# An antibody Fv against a Weeksellaceae STAS-like domain

The target was a STAS-like domain-containing protein from Weeksellaceae, possibly one domain of a longer chain. The binding site was mostly helical, with an acid-rich stretch beside a loop containing arginine and serine.

Target sequence: MKINILDIINSNLATNIEDGINVFNAIKEINPDSLILSFEGIKRISTAFLNESIGQYALIYNNVNTNNFVFPEDKPMFKFKVEDIIENALLGDQYDELVDNMIVSL

Starting design: VH: EVQLVESGGGLVQPGGSLRLSCAASGFSVRNSEMHWVRQAPGKGLEWVARIRPGSGRTNYADSVKGRFTISADTSKNTAYLQMNSLRAEDTAVYYCARSPLRGVPFRIDYWGQGTLVTVSS VL: DIQMTQSPSSLSASVGDRVTITCRASQDVASDLAWYQQKPGKAPKLLIYSASNLQSGVPSRFSGSGSGTDFTLTISSLQPEDFATYYCQQYDGLPYTFGQGTKVEIK

Structure prediction before any mutation:
Amino acid sequence: MKINILDIINSNLATNIEDGINVFNAIKEINPDSLILSFEGIKRISTAFLNESIGQYALIYNNVNTNNFVFPEDKPMFKFKVEDIIENALLGDQYDELVDNMIVSL
Amino acid sequence: EVQLVESGGGLVQPGGSLRLSCAASGFSVRNSEMHWVRQAPGKGLEWVARIRPGSGRTNYADSVKGRFTISADTSKNTAYLQMNSLRAEDTAVYYCARSPLRGVPFRIDYWGQGTLVTVSS
Amino acid sequence: DIQMTQSPSSLSASVGDRVTITCRASQDVASDLAWYQQKPGKAPKLLIYSASNLQSGVPSRFSGSGSGTDFTLTISSLQPEDFATYYCQQYDGLPYTFGQGTKVEIK
């Protein structure tokens, strides 16, 4: 199933939390093996947008990767940033929550 | 509590090598993004390198690429910066720092107190 | 590389003054911007992340605003402990880069 981010957010700037949530809601029930997520037409992406969209999606599924994602050829850093965000979900889940809980309880 | 303690700084001649260590406590480096940031005397901050120890992924500033190597030993909860082919312009206080991977990632929320590296004849 | 330019490079102010520091990015960094405070002989301390979010434990007199290329740090009523150097930092793209700093001094 192909989902174009441009069509979801109606903007070429993927830079805010609300647009990130809208993309997450559009993809959250699609299995990673079936999802083709396209960044075509997007000029800018932010860590806040990615964290609320793909980051939240990667917290639900343990097999998210960029193999089926489509990136503009003139935006090589998009794939790099998305891979960082997916990795955050994989590596940070358990231990970051434990550190935060320790800090609060002190 | 979160702590980062740098060590290994000192005086070295141009062309020499040093290895900096950053011992972490209160969190796991495996689940973090670790940075080195330097500050030349009387100057501003310059990001040097990062590592994600859980994956081994690294990135470097152009000014140090090929000469410096960031690494981590998750069993010792320690990050390292191997500095080779040192130059006078590498003289700085070197800070170890961390970013969380979860919650609000990428912000540098904890810093060590730094270790001084002086490159001089 | 994304260059970050702060203005002014230094300023003198009195306790109680409203202080404004600006930071300009050479390209759009969205809201991927942090502000740090550094006192002499000390490590930097995070004040603001994501352009406008206050880090836990930072006094509410500090605020950040802006997006894209133009950002502002404001101290609404300067306190004696606020005399320091302030740095902006973008984390939108590698290499991560800092502004050159703004020194806030006692008038």

No binding measurements inform this account: every structure and effect was predicted. Binder residues carry H: for the heavy chain or L: for the light, and target residues have no prefix. Numbering is sequential along each chain.

## The heavy-chain loops and the light-chain edge

Round 1 combined H:S55R and H:P105S. The serine had hydrogen-bonded to E87, and the proline had rested against N51. The pair was predicted to bind far worse than the starting design. No reliable pose emerged, so neither replacement could be singled out.

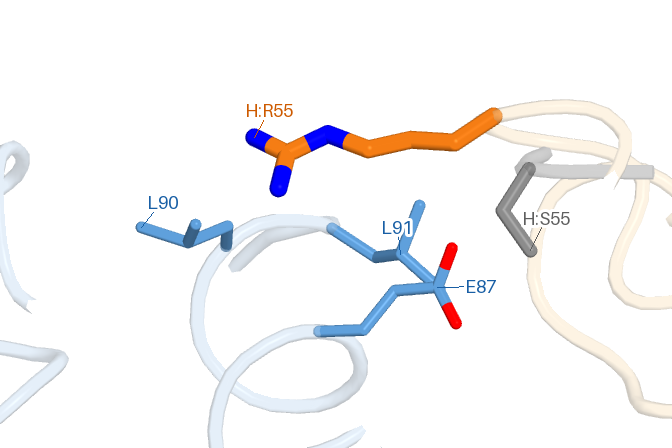
H:S55R near E87, L90 and L91, with the old side chain gray, the new one orange and target residues blue. Only one of the repeated predictions is pictured each time, with dashes for its possible hydrogen bonds; the description keeps to bonds found in a majority of the models.

Round 2 tried H:P105E and L:D28W, replacing the proline on N51 and an aspartate that lay against R44 and bonded to it through its backbone. The design ranked lower. Tryptophan still touched R44 but lacked the bond, glutamate found no stable partner, and the pose shifted, costing CDR-H3 contacts with T47, N88 and G92.

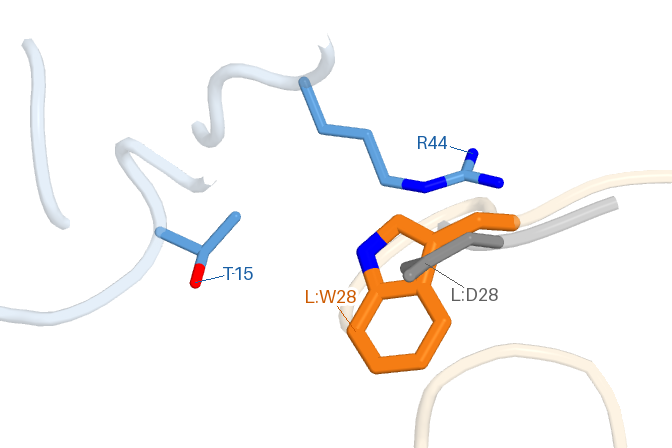
L:D28W beside T15 and R44.

In round 3, H:N31H replaced an asparagine touching Y95, and H:F106N replaced a ring lying on T47, D84 and I85. The ranking was essentially unchanged, and the starting design was kept. H:N106 only grazed T47, while H:H31 bonded to the L91 backbone and touched D93, and H:R98 paired with D96. These gains may have offset the lost ring.

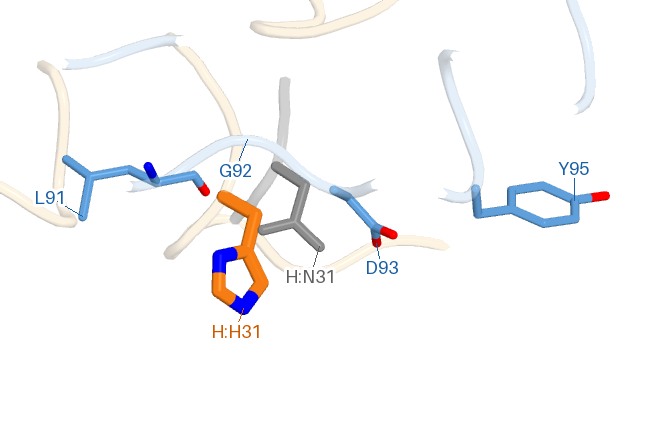
H:N31H with L91, G92, D93 and Y95.

Round 4 made H:N59D, where the asparagine had only brushed F80. This was predicted to be very harmful. No dependable pose was found; added negative charge may have been unwelcome near the acidic helix.

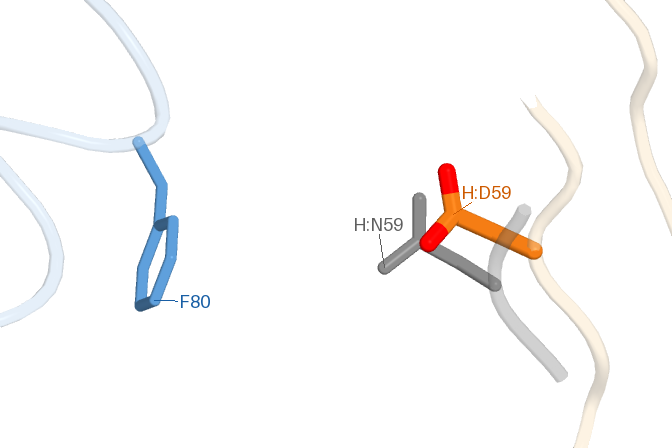
H:N59D near F80.

H:R102F, in round 5, replaced an arginine lying along G92 and D93. It underperformed badly in silico. The ring touched only G92, and L:D92 lost its salt bridge to R44. A flexible, positive side chain probably suited this acidic surroundings better than an aromatic one.

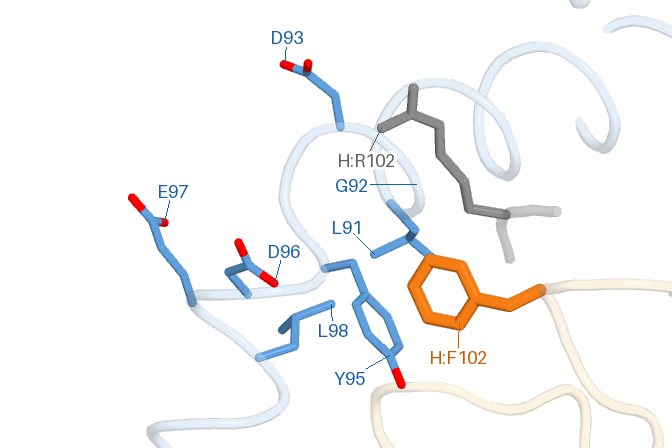
H:R102F near G92, D93, D96 and E97.

## CDR-H2 and the contacts around it

Round 6 introduced H:S55V and H:N59V, at the serine bonded to E87 and the asparagine skimming F80. The result ranked far lower. The valines touched L91 and F80 respectively, but the hydrogen bond to E87 was gone. Greasy contact apparently did not make up for the polar groups, though the replacements were not separated.

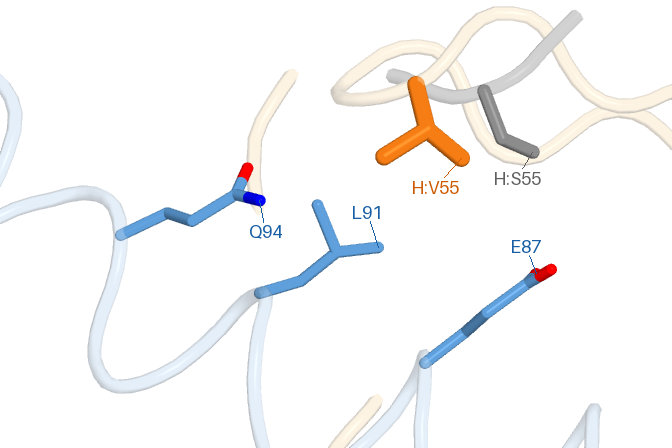
H:S55V with E87, L91 and Q94.

Round 7 paired H:R50K, at a salt bridge to D84, with L:Q27L, at a glancing contact with R44. Together they were expected to hurt. Lysine kept the bridge and leucine settled against R44, so the contacts offered no clear explanation.

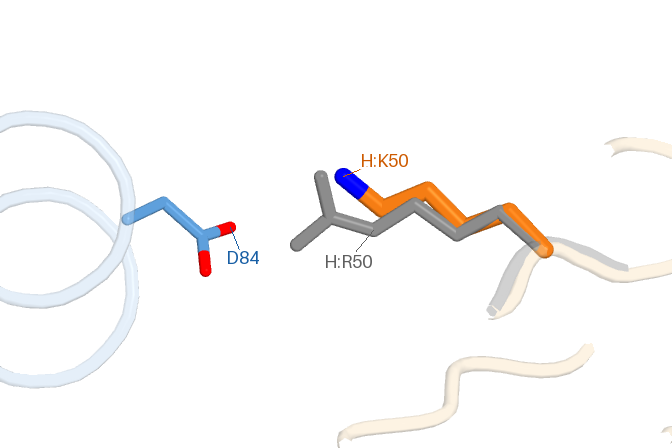
H:R50K beside D84, with the old binder overlaid on the new pose.

Round 8 tested L:D32N. The aspartate had touched S46 and T47, bonding to both the side chain and backbone of T47. The amide was predicted to bind worse. It bonded to the backbones of I45 and T47 but lost the side-chain bond, and L:D28 and L:D92 lost polar contacts with R44. The carboxylate seemed to help seat the light chain.

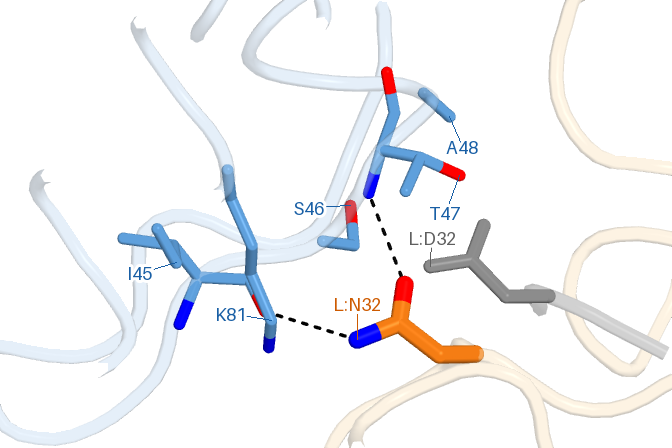
L:D32N among I45, S46, T47, A48 and K81.

In round 9, H:R50V removed the arginine paired with D84, while H:L101N replaced a leucine resting on N88 and L91. The design ranked far lower and had no trustworthy pose. Losing either the charge or the nonpolar contact could have been responsible.

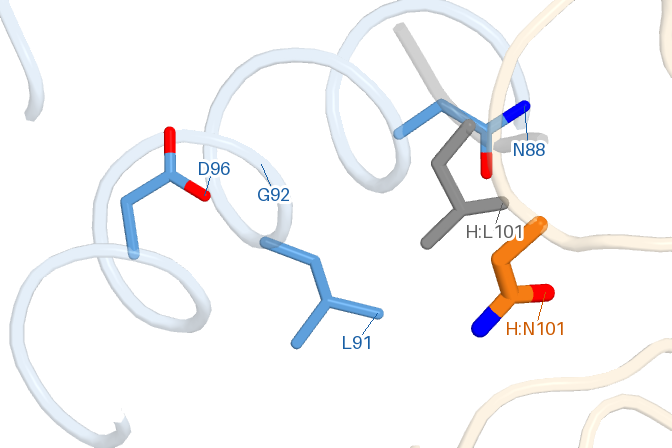
H:L101N near N88, L91, G92 and D96.

Round 10 made H:R52K. The arginine had lain against D84, formed salt bridges with D84 and E87, and hydrogen-bonded to N88 and the D84 backbone. Lysine outperformed it in silico, and this became the best design so far. It kept those polar links while leaning on E87 and L91, and H:S55 and H:R57 also closed against E87. The slimmer side chain may have let the loop fit the helix more snugly.

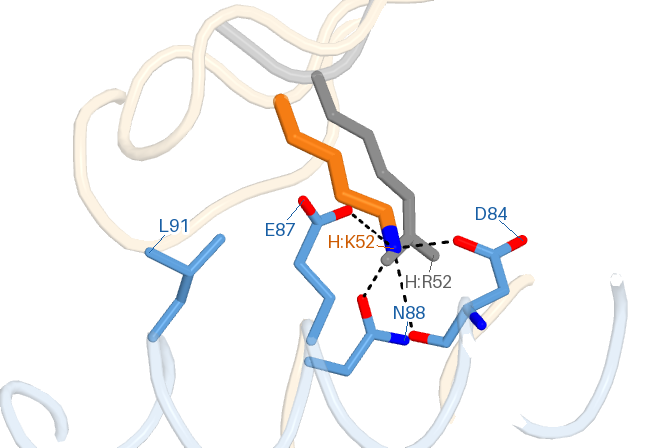
H:R52K with D84, E87, N88 and L91.

## CDR-H3 and its neighbors

Round 11 added L:Y91N to the H:K52 design, at a tyrosine that scarcely reached T47. It was predicted to be harmful. Asparagine grazed T47 too, but the pose moved, with H:G103 and H:P105 leaving N51 and H:F106 leaving T47. The tyrosine may have been supporting CDR-H3.

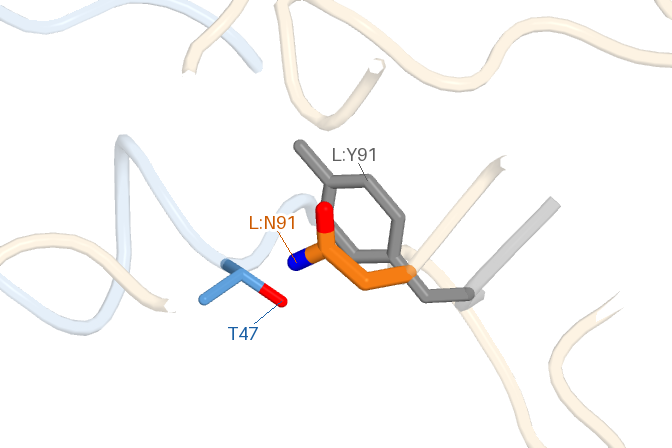
L:Y91N near T47.

H:P105R, in round 12, replaced the proline against N51. This was predicted to bind far worse. Arginine reached the D100 backbone, but the pose shifted and H:F106 came off D84. Designs with serine or glutamate here had also ranked lower, suggesting that proline held a useful loop shape.

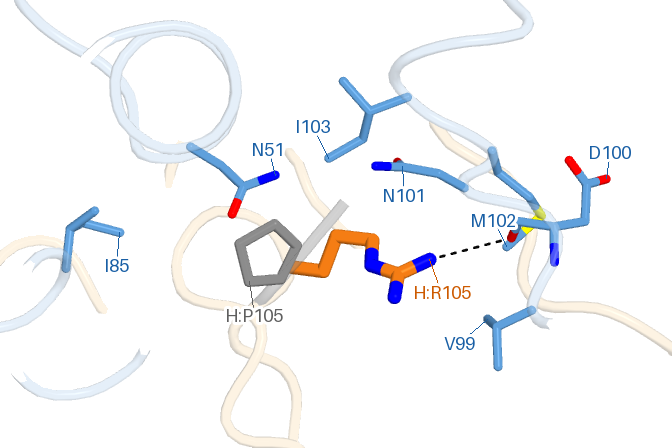
H:P105R with N51, I85, V99 and D100.

Round 13 tried H:F27L, where the ring had made only faint contact with L98 and M102. The design underperformed in silico. Leucine made no lasting target contact, and a shifted pose broke the bond from H:G103 to N51 and a salt bridge from L:D28 to R44. The effect was probably indirect, through the shape of CDR-H1.

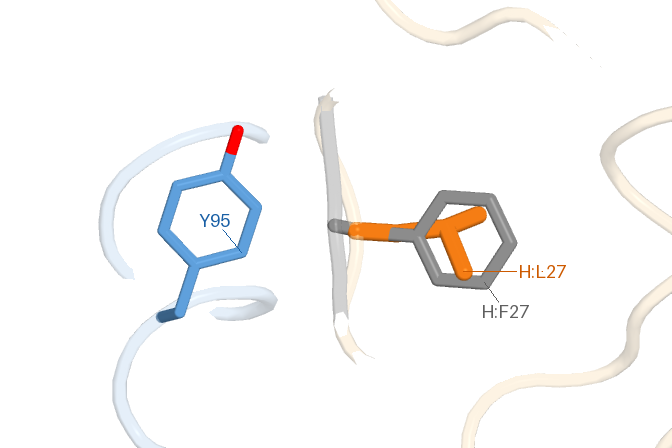
H:F27L near Y95, with the old binder overlaid on the new pose.

Round 14 combined H:R57S, at an arginine lying on and salt-bridged to E87, with H:L101F, at the leucine on N88 and L91. The pair ranked lower. Phenylalanine kept the leucine's partners, while serine offered E87 only a hydrogen bond. The lost charge was a plausible cause, but the larger ring could not be excluded.

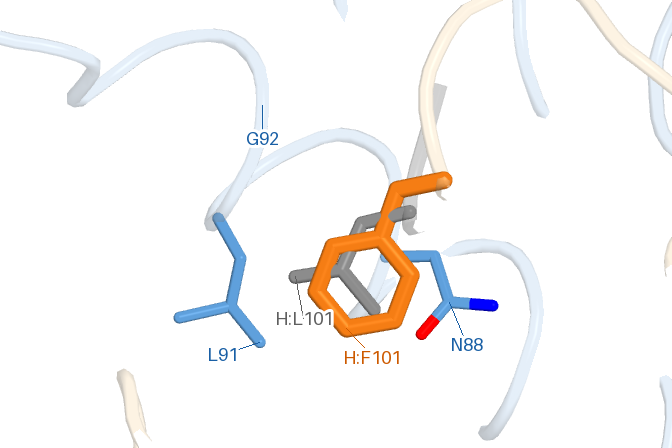
H:L101F with N88, L91 and G92.

Round 15 brought H:G26A, at a glycine just reaching M102, and H:F106Y, at the ring on T47, D84 and I85. The combination was predicted to bind better and became the best design so far, retaining H:K52. Tyrosine preserved the ring's contacts and added hydrogen bonds to D84 and N88, while alanine had no stable target contact. The pose shifted, pairing H:R98 with D96 and loosening CDR-L1 from S46. The hydroxyl was the likelier contributor, although neither replacement was tested alone.

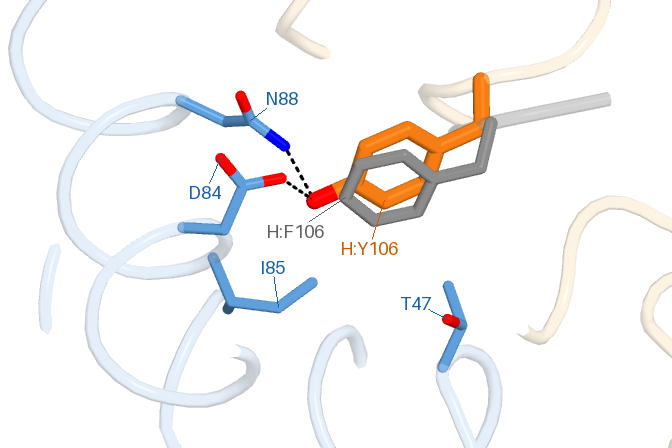
H:F106Y with T47, D84, I85 and N88.

Round 16 applied H:L101N alone to this design, in which the leucine covered N88, L91 and G92. It was expected to hurt severely. Asparagine still touched N88 and L91, with a backbone bond to N88, but the pose moved and H:N31 lost L91 and D93. As in round 9, a polar amide seemed a poor substitute for leucine against L91.

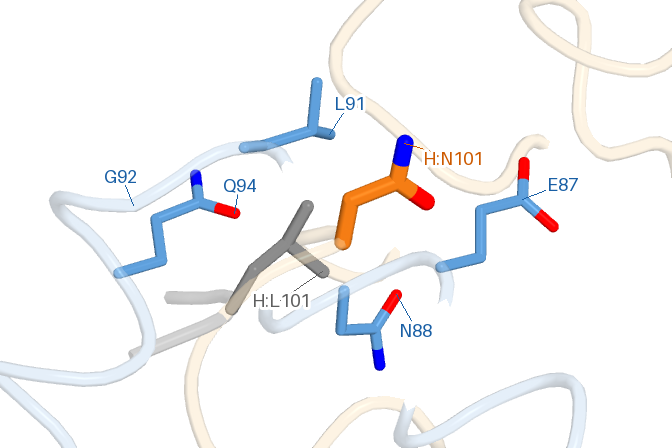
H:L101N with E87, N88, L91 and G92.

## The margins of the site

Round 17 tested H:S55D, at the serine that touched and hydrogen-bonded to E87. It ranked far lower, with no credible pose. Repulsion from E87 was a likely cause. Since designs with arginine or valine also fared poorly, the position may have needed a small, neutral hydrogen-bond donor.

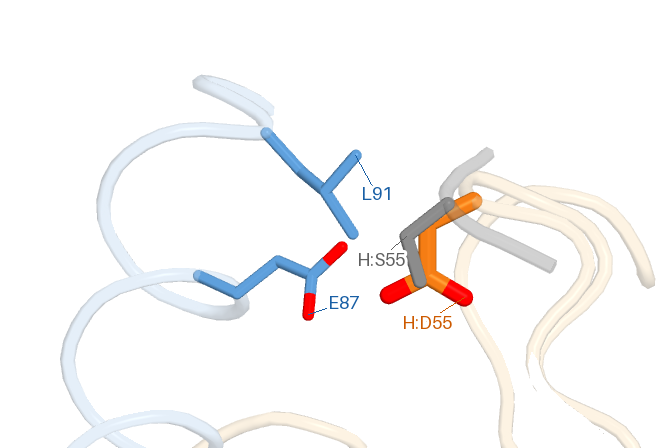
H:S55D near E87 and L91.

Round 18 joined H:R30P and L:S31G. The arginine had lightly touched L91, and the serine I17 and A48. The design was predicted to bind worse. Neither new residue held a target contact, and the links from H:R98 to D96, H:V104 to D100 and L:D28 to R44 disappeared. Altered backbone flexibility may have unsettled the loops.

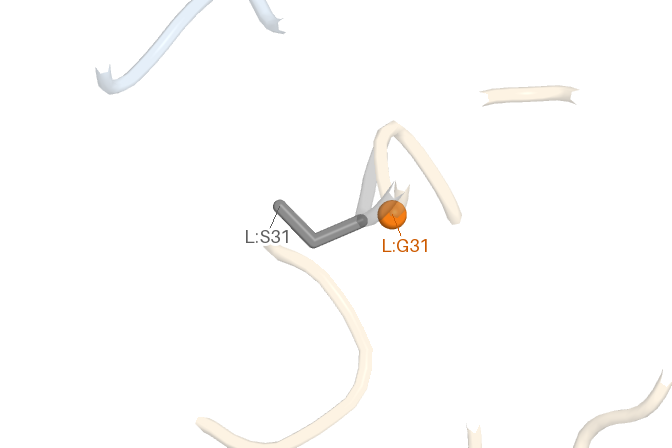
L:S31G, with the old binder overlaid on the new pose and no target residue close enough to draw.

## The whole interface

The best design overall came from round 15 and carried H:G26A, H:R52K and H:F106Y. It ranked far higher than the start, with a confidently predicted interface.

Final design: VH: EVQLVESGGGLVQPGGSLRLSCAASAFSVRNSEMHWVRQAPGKGLEWVARIKPGSGRTNYADSVKGRFTISADTSKNTAYLQMNSLRAEDTAVYYCARSPLRGVPYRIDYWGQGTLVTVSS VL: DIQMTQSPSSLSASVGDRVTITCRASQDVASDLAWYQQKPGKAPKLLIYSASNLQSGVPSRFSGSGSGTDFTLTISSLQPEDFATYYCQQYDGLPYTFGQGTKVEIK

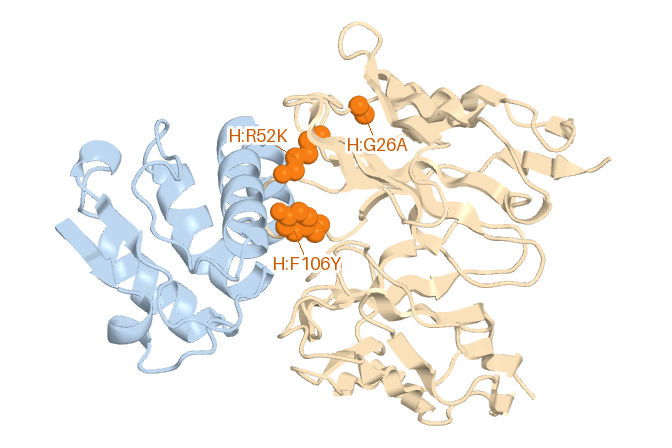
The final complex, with the target pale blue, the binder pale orange and side chains differing from the start as orange spheres.

The predictions favored positive charge facing the target's acids: H:R50, H:K52 and H:R57 at D84 and E87, H:R102 near G92 and E97, and H:R98 and H:R107 at D96 and D100. Within that frame, they favored a small serine at H:55 bonding to E87, leucine at H:101 against L91, proline at H:105 against N51, and tyrosine at H:106 lying on T47 and I85 while bonding to D84 and N88. On the light chain, the favored design used aspartates, with L:D32 at T47 and A48 and L:D92 at R44 and K81.

The predictions argued against new acids at H:55 or H:59, an amide at H:101, phenylalanine at H:102 and replacing H:P105. They also cautioned against treating H:F27 or L:Y91 as spare positions, since both hardly touched the target yet replacing either shifted the pose and lowered the ranking.